Biochemist: The target is a metal-binding protein from Alphaproteobacteria.

Target sequence: MISRPPLTRRTLLAGLGSLVAVVPLRAAAGSLPRVAVTKDPNCGCCEAWVAHLRTAGFPVAVTTGPVAPLKATLGVPRALASCHTAQVGGYVIEGHVPAEAITRLLTEKPAATGLAVPGMPIGSPGMEVEGMDPDTYEVVLFGPAGTRTFARYRGATLL

Starting minibinder sequence: SREATLRLLERMYDDHRREVKRLQRMAKAAGEDGDFAERADLSNRMYALVVSMQGIKATYDTVAQ

Computed backbone of the complex, before any changes:
Amino acid sequence: MISRPPLTRRTLLAGLGSLVAVVPLRAAAGSLPRVAVTKDPNCGCCEAWVAHLRTAGFPVAVTTGPVAPLKATLGVPRALASCHTAQVGGYVIEGHVPAEAITRLLTEKPAATGLAVPGMPIGSPGMEVEGMDPDTYEVVLFGPAGTRTFARYRGATLL
Amino acid sequence: SREATLRLLERMYDDHRREVKRLQRMAKAAGEDGDFAERADLSNRMYALVVSMQGIKATYDTVAQ
Repeated sequence: MISRPPLTRRTLLAGLGSLVAVVPLRAAAGSLPRVAVTKDPNCGCCEAWVAHLRTAGFPVAVTTGPVAPLKATLGVPRALASCHTAQVGGYVIEGHVPAEAITRLLTEKPAATGLAVPGMPIGSPGMEVEGMDPDTYEVVLFGPAGTRTFARYRGATLL
Repeated sequence: SREATLRLLERMYDDHRREVKRLQRMAKAAGEDGDFAERADLSNRMYALVVSMQGIKATYDTVAQ
């Protein structure tokens, strides 16, 4: 026995409810959390990656400082290390991690230290080259329990 | 001449592309060997060439108009 609710209540709510859900709601969409990037004085490799994050809506602050001691304190494995280290929402971001993967990390909030992309794959954010086949690469979730694949990409395309 | 400039930019782009591929193979091999300092150096050199190639392409497009 399939009963439909009264059309009058739904029709009124839909008509008035849509108007009450006024398109100009509070700007509750909020800005994304700030990404704090620390780089070596001679590191230029993060500039295009920082631009990628800003385009995705992340506010980014860049500081030059001693990266190696910071990586040790933050628990970045040597195999995953790059010339810069970033922090966002209590997570460490190492290397040219796609902004989409960072957004997913901040939504899922796994028990981990952070994400890494080792080796600067061709086609990762900031490594795009017209006329070269993009690499397939992994975004690695790392922490005290070890590492695992968080996402796989070919260039900018989530696989 | 304009044509000579365009041919030069094409050669520079192709030379850079070949060098990026070479550095990528070397960086991969260094990583497999656990030489992460060498991988980092090679990766930084790759990045510098990628940025240069992007600039060459932009200049090429401007000159070709």

Structural biologist: All the structures and binding effects here are predictions, not measurements, and may be mistaken.

Biochemist: With the starting design as the reference, what does N44Y do?

Structural biologist: The binder's Asn44, on helix 2, only grazes the target's Cys45, Cys83 and Met120. The change is expected to make little difference. Tyrosine rests against target Cys43, Cys45 and Cys83 and hydrogen-bonds to the Cys83 backbone. Binder Tyr47 loses its hydrogen bond to the target's Ala48 backbone, perhaps offsetting the gain. Asn44 stays.

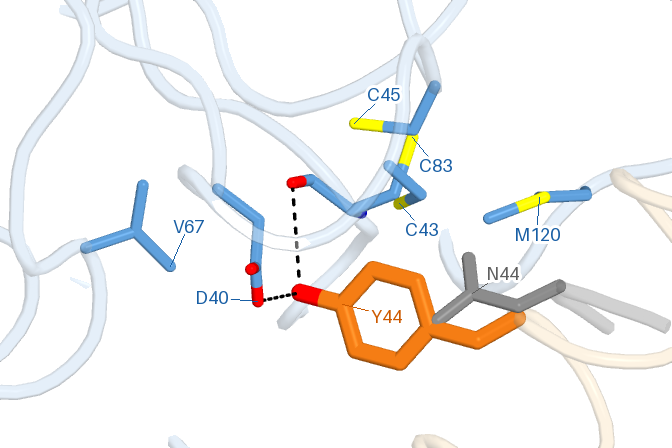
N44Y, with the old side chain in gray, the new one in orange, and target residues including Cys43, Cys45 and Cys83 in blue. The close-ups each come from a single predicted structure, whose polar contacts are dashed; the discussion ignores those that don't recur across predictions.

Biochemist: What about Y47F together with V50W?

Structural biologist: Both sit on helix 2. Tyr47 hydrogen-bonds to the target backbone at Gly44 and Ala48 and touches Gly44, Cys45, His96, Met120 and Met127, while binder Val50 meets target Met127 and Val129. This mutant underperforms in silico and is dropped. It has no reliably predicted binding arrangement, and the pair alone cannot tell us which change is responsible.

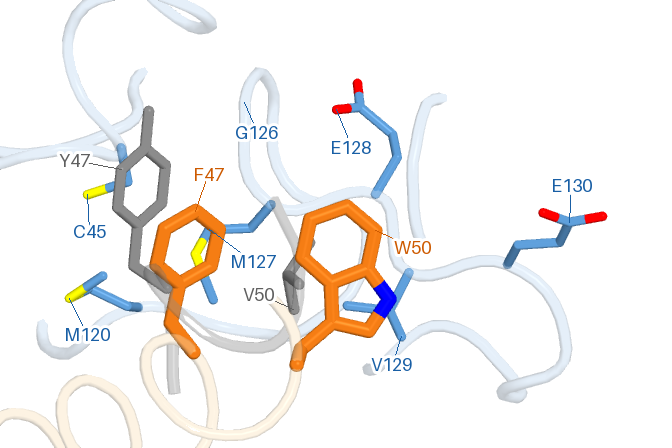
Y47F and V50W near target Cys45, Met120, Met127 and Val129.

Biochemist: How does Q54N fare?

Structural biologist: Gln54, on helix 2, hydrogen-bonds to the backbone of target Glu128. The change is expected to help, so this mutant becomes the reference. Asparagine keeps that bond, binder Val20 gains contact with target Ile122, and binder Met53 with target Met132, while Tyr47 loses its bond to target Ala48. The helices may settle a little differently, but the local contacts don't explain the gain.

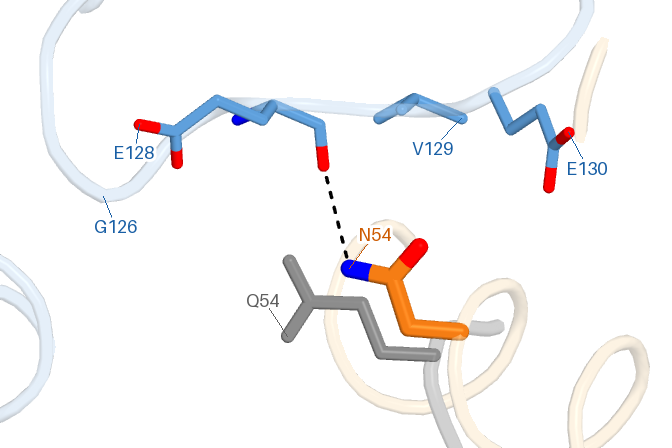
Q54N beside target Glu128, Val129 and Glu130.

Biochemist: And K21L with M46F?

Structural biologist: Lys21, on helix 1, lies against target Met132, and Met46, on helix 2, against target Ile122. The pair comes out level with the reference in silico and isn't kept. Leucine still touches Met132 and phenylalanine meets target Met127, but binder Val20 and Val50 lose target Ile122 and Met127, respectively. Nonpolar contact seems merely to be redistributed.

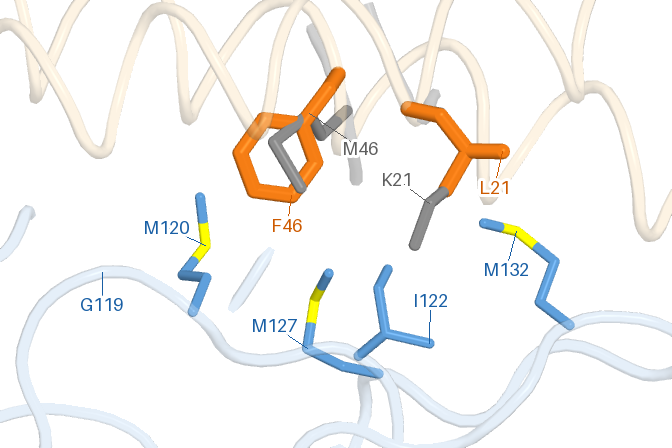
K21L and M46F with target Ile122, Met127 and Met132.

Biochemist: What happens with F36Y?

Structural biologist: Phe36, on helix 2, leans on the target's Arg78 and Ala79. No real effect is expected, so phenylalanine remains. Tyrosine touches the same residues, suggesting that the ring does the work and the hydroxyl adds little.

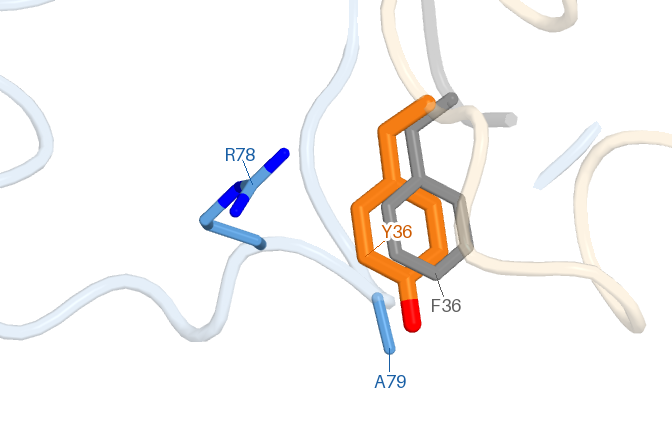
F36Y next to target Arg78 and Ala79.

Biochemist: What does N54K do?

Structural biologist: Binder Asn54 hydrogen-bonds to the target's Glu128 backbone. In silico, the mutant roughly matches the reference. Lysine instead makes a salt bridge with Glu128, while the contacts that binder Val20 and Met53 gained earlier disappear. One polar link apparently substitutes for another, and Asn54 is retained.

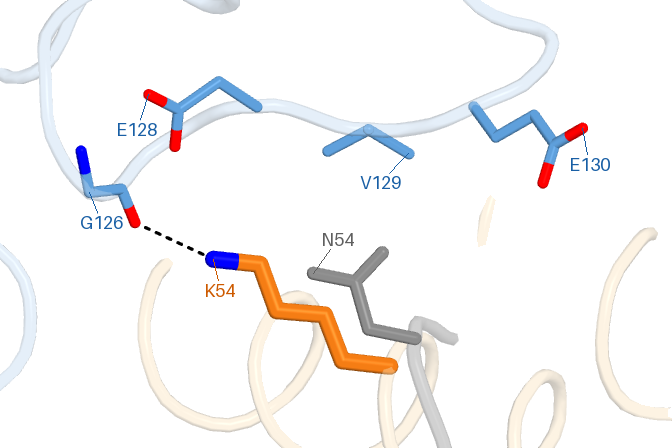
N54K near target Glu128 and Glu130.

Biochemist: How about L42A plus S43Q?

Structural biologist: On helix 2, Leu42 has no consistent target contact, and Ser43 touches target Met120. Together the changes are expected to be neutral, and neither is carried forward. Alanine also lacks a steady partner, and glutamine stays on Met120. Binder Arg39 gains hydrogen bonds to the target backbone at Arg78 and Ala81, possibly balanced by binder Tyr47 losing target Met127.

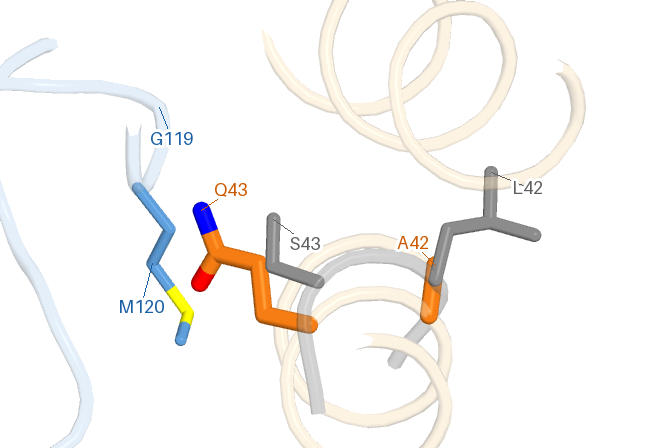
L42A and S43Q, with target Gly119 and Met120.

Biochemist: What is predicted for Y47R?

Structural biologist: In the reference, binder Tyr47 hydrogen-bonds to the target's Gly44 backbone and nestles against Gly44, Cys45 and Met127. The change is expected to hurt badly and is discarded. Arginine holds on to Gly44, hydrogen bond included, but loses Cys45 and Met127, and the binder shifts. New backbone hydrogen bonds form elsewhere as packing falls away. A flexible, charged side chain probably suits this largely nonpolar patch poorly.

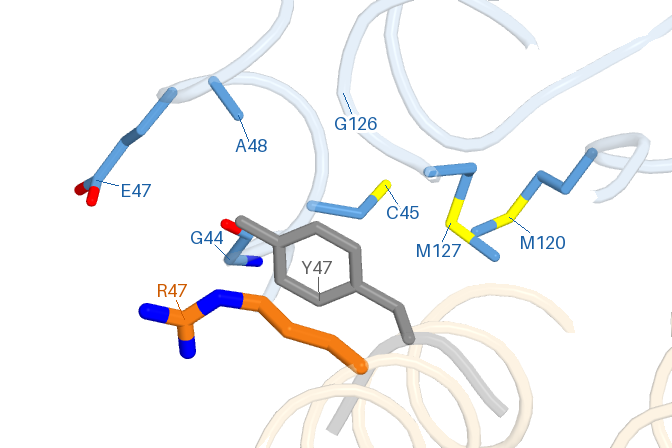
Y47R among target Gly44, Cys45 and Met127.

Biochemist: And R17M?

Structural biologist: Arg17, on helix 1, hydrogen-bonds to the backbone of target Gly131 and touches Met132. This mutant neither outperforms nor underperforms in silico, so Arg17 stays. Methionine lies against both residues without the hydrogen bond, which suggests that packing can suffice here.

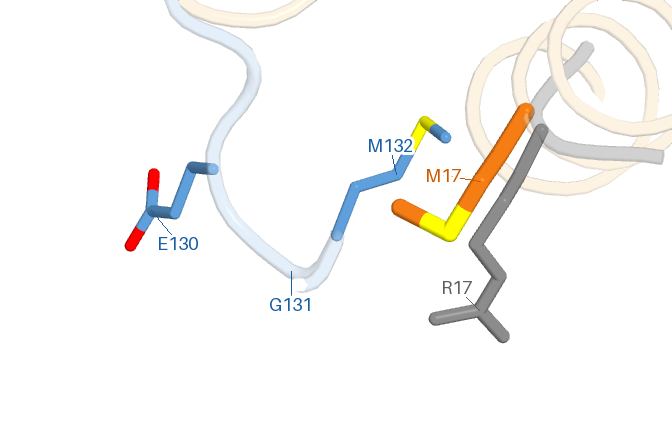
R17M beside target Gly131 and Met132.

Biochemist: What about R17Y combined with M53R?

Structural biologist: Arg17 has those same contacts, and Met53, on helix 2, sits against target Val129 and Met132. The combination is expected to hurt and is set aside. Tyrosine keeps only Met132. The new arginine keeps Val129 and bonds to the target's Glu130 backbone but loses Met132, and packing thins elsewhere. A charge between nonpolar residues may be costly, though neither change is isolated.

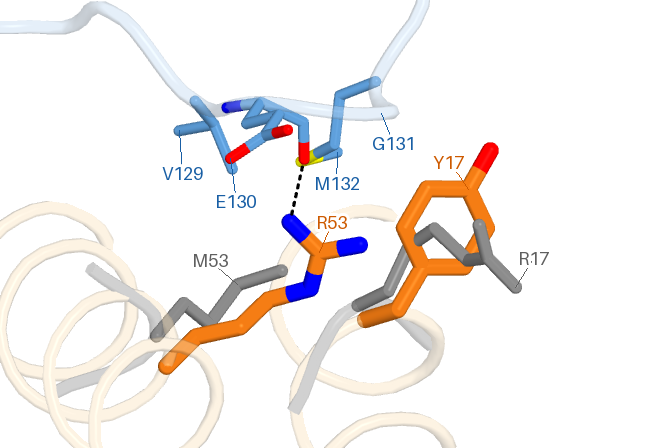
R17Y and M53R around target Val129, Glu130 and Met132.

Biochemist: What does V50W do by itself?

Structural biologist: Binder Val50 fits against target Met127 and Val129. The mutant underperforms by a wide margin in silico, so valine stays. No dependable placement of the binder emerges, and tryptophan is probably too bulky for the space. That could also account for the earlier result with Y47F, whose own effect remains unknown.

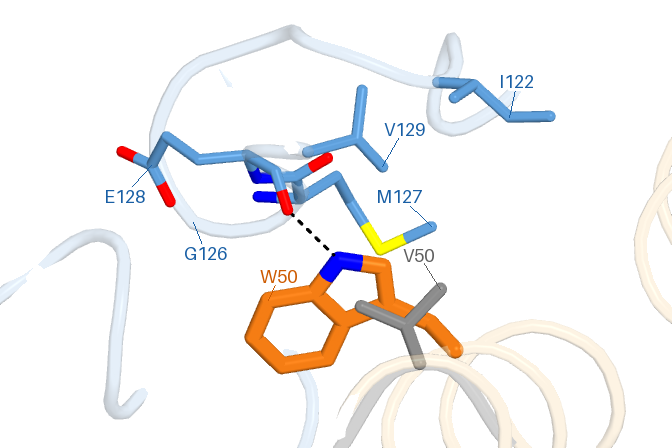
V50W with target Ile122, Met127 and Val129.

Biochemist: How does Y47M compare?

Structural biologist: Binder Tyr47 has its hydrogen bond to target Gly44 and its packing against Gly44, Cys45 and Met127. Methionine is expected to hurt and isn't adopted. It reaches target Cys45, Met120 and Met127 but loses Gly44 entirely. Being nonpolar is apparently not enough without tyrosine's shape or hydroxyl.

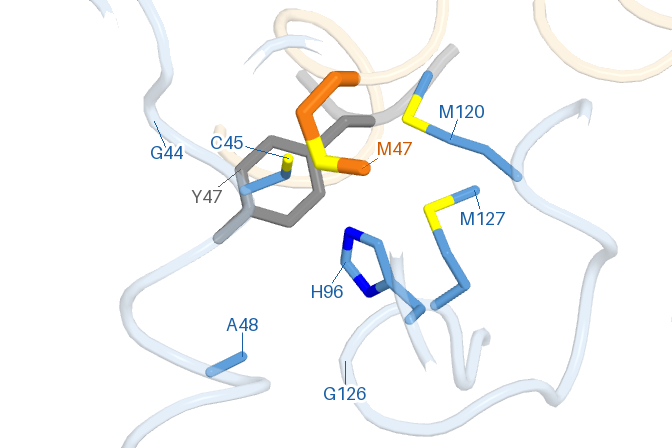
Y47M near target Gly44, Cys45, Met120 and Met127.

Biochemist: And Y47H?

Structural biologist: The starting point is again tyrosine against target Gly44, Cys45 and Met127. In silico, this mutant underperforms the reference. Histidine touches only Cys45, so its smaller, more polar ring seems unable to cover the patch. Binder Tyr47 remains.

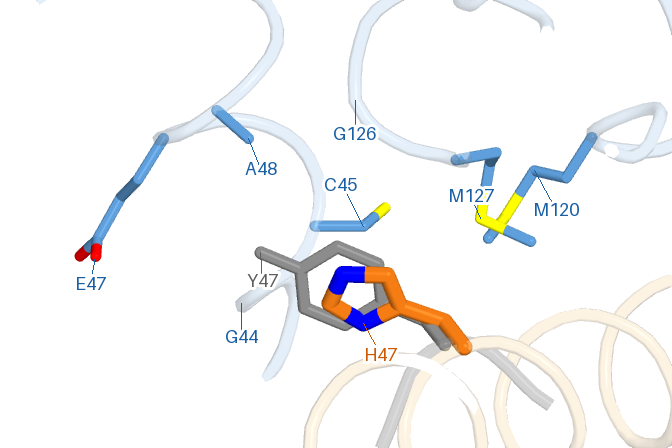
Y47H alongside target Gly44, Cys45 and Met127.

Biochemist: What happens with A27L?

Structural biologist: Ala27, on helix 1, makes no lasting contact with the target. The mutant outperforms in silico and becomes the reference. Leucine reaches target Gly119 and Met120, and the binder shifts. Its Lys21 gains a salt bridge with target Asp135, and its Gln24 a hydrogen bond to the Met120 backbone. Filling the gap and adding those links seem to outweigh the losses, which include Tyr47's bond to target Gly44 and its contact with Met127.

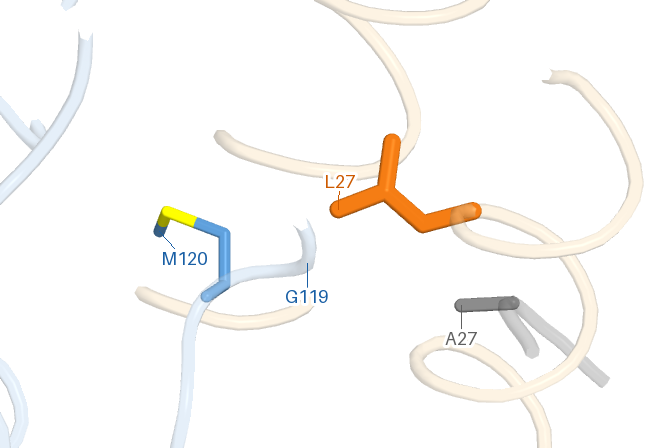
A27L facing target Gly119 and Met120.

Biochemist: What about M53E?

Structural biologist: Binder Met53 rests on target Val129 and Met132. This change is expected to hurt a great deal, and methionine is kept. Glutamate retains Val129 but not Met132. It likely pays for shedding water in a nonpolar spot, and nearby target Glu130 may repel it.

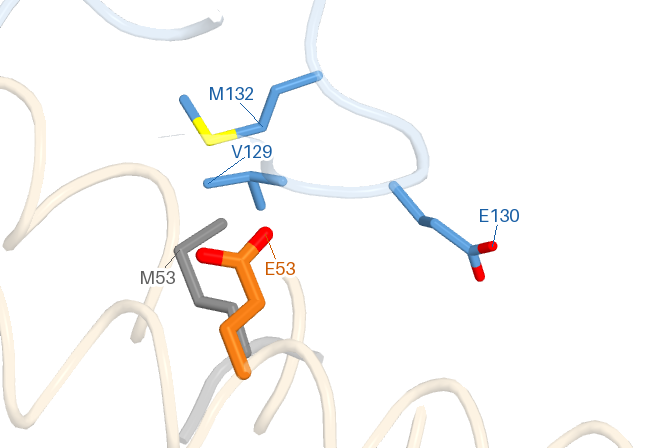
M53E among target Val129, Glu130 and Met132.

Biochemist: How does Q24M fare?

Structural biologist: Gln24, on helix 1, now hydrogen-bonds to the target's Asp135 and to its Met120 backbone. The mutant underperforms in silico, leaving the reference as it is. Methionine touches target Ile122 but replaces neither bond, and binder Lys21 loses its salt bridge with Asp135. This spot appears to need a polar partner.

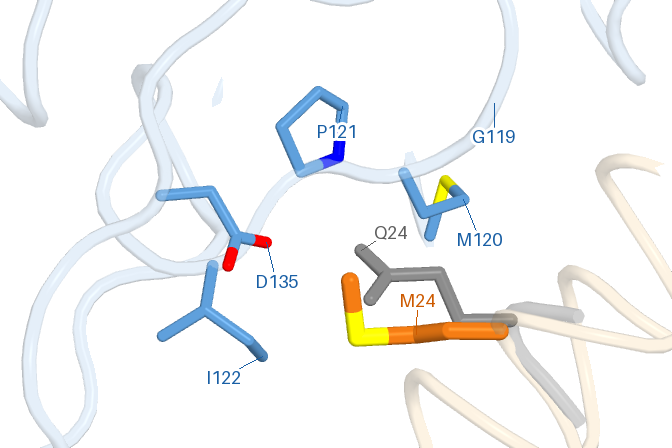
Q24M near target Met120, Ile122 and Asp135.

Biochemist: And E32Y?

Structural biologist: Glu32, in the binder's loop, just brushes target Arg78 and Ala79. The change is expected neither to help nor to hurt, and isn't kept. Tyrosine settles against Ala79, while binder Lys57 loses packing with target Glu130. The added contact may be too peripheral to matter.

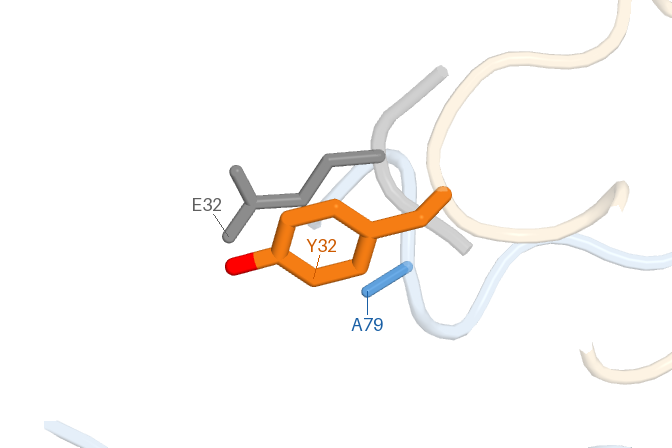
E32Y next to target Ala79.

Biochemist: What does A40F do?

Structural biologist: Ala40, on helix 2, touches target Cys83. Phenylalanine is expected to help, making this mutant the reference. The ring spreads across target Asp40, Val67, Ser82 and Cys83, and the backbone of binder Gly34 gains a hydrogen bond to target Arg78. The larger side chain probably fills space that alanine leaves empty.

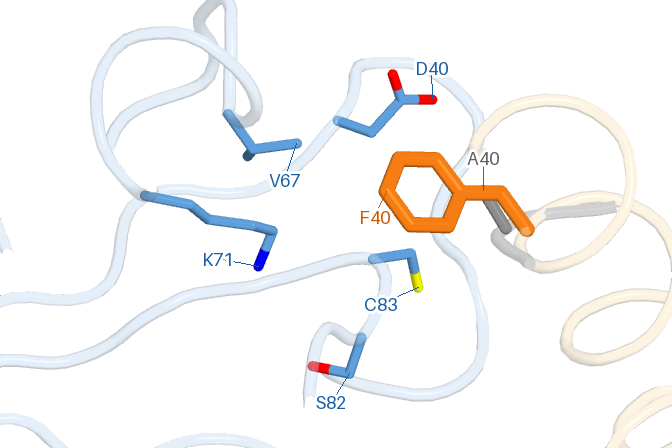
A40F with target Asp40, Val67, Ser82 and Cys83.

Biochemist: How about Y13F together with M46I?

Structural biologist: Tyr13, on helix 1, hydrogen-bonds to the target backbone at Glu130 and Met132, and binder Met46 now touches target Met120 and Met127. The pair outperforms the reference in silico, and both changes are kept. Phe13 lies against target Val129 and Gly131, and Ile46 against target Met120. Binder Arg39 gains a bond to the target's Ala79 backbone and Phe40 reaches target Lys71, though binder Gly34 and Asn44 lose hydrogen bonds. A snugger nonpolar fit may be the reason, but neither change can be credited alone.

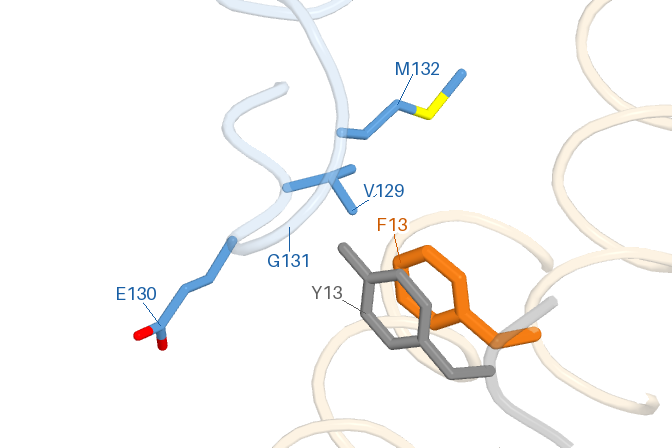
Y13F beside target Val129, Glu130, Gly131 and Met132.

Biochemist: Which design comes out best overall?

Structural biologist: That one, carrying Y13F, A27L, A40F, M46I and Q54N. It far outperforms the starting design in silico, and its interface is predicted with confidence.

Its sequence: SREATLRLLERMFDDHRREVKRLQRMLKAAGEDGDFAERFDLSNRIYALVVSMNGIKATYDTVAQ

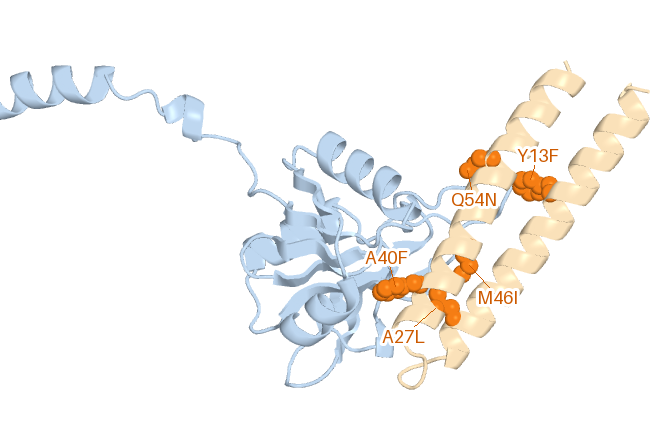
The whole final complex, with the target in pale blue, the binder in pale orange, and the side chains that differ from the start as orange spheres.

Biochemist: So what does this target want from a binder?

Structural biologist: The predictions favor well-fitted nonpolar side chains over the target's Met120, Ile122, Met127, Val129 and Met132. The binder supplies these with Phe13, Val20, Leu27, Ile46, a compact Val50 and an uncharged Met53. They also favor aromatic rings along helix 2: Phe36 by target Arg78, Phe40 by target Val67 and Cys83, and Tyr47 over target Gly44 and Cys45. Replacing the alanines at binder positions 27 and 40 with leucine and phenylalanine is expected to help, whereas tyrosine at 32 or 44 adds little.

Around that packing, the favored polar links run from binder Gln24 and Lys21 to target Asp135, from binder Lys57 to target Glu130, and from binder Gln24, Arg39 and Asn54 to the target's backbone. Lysine does about as well as asparagine at 54. On the binder, the predictions argue against tryptophan's bulk at 50, a negative charge at 53, giving up the hydrogen bonds at 24, and exchanging Tyr47 for methionine, histidine or, above all, arginine.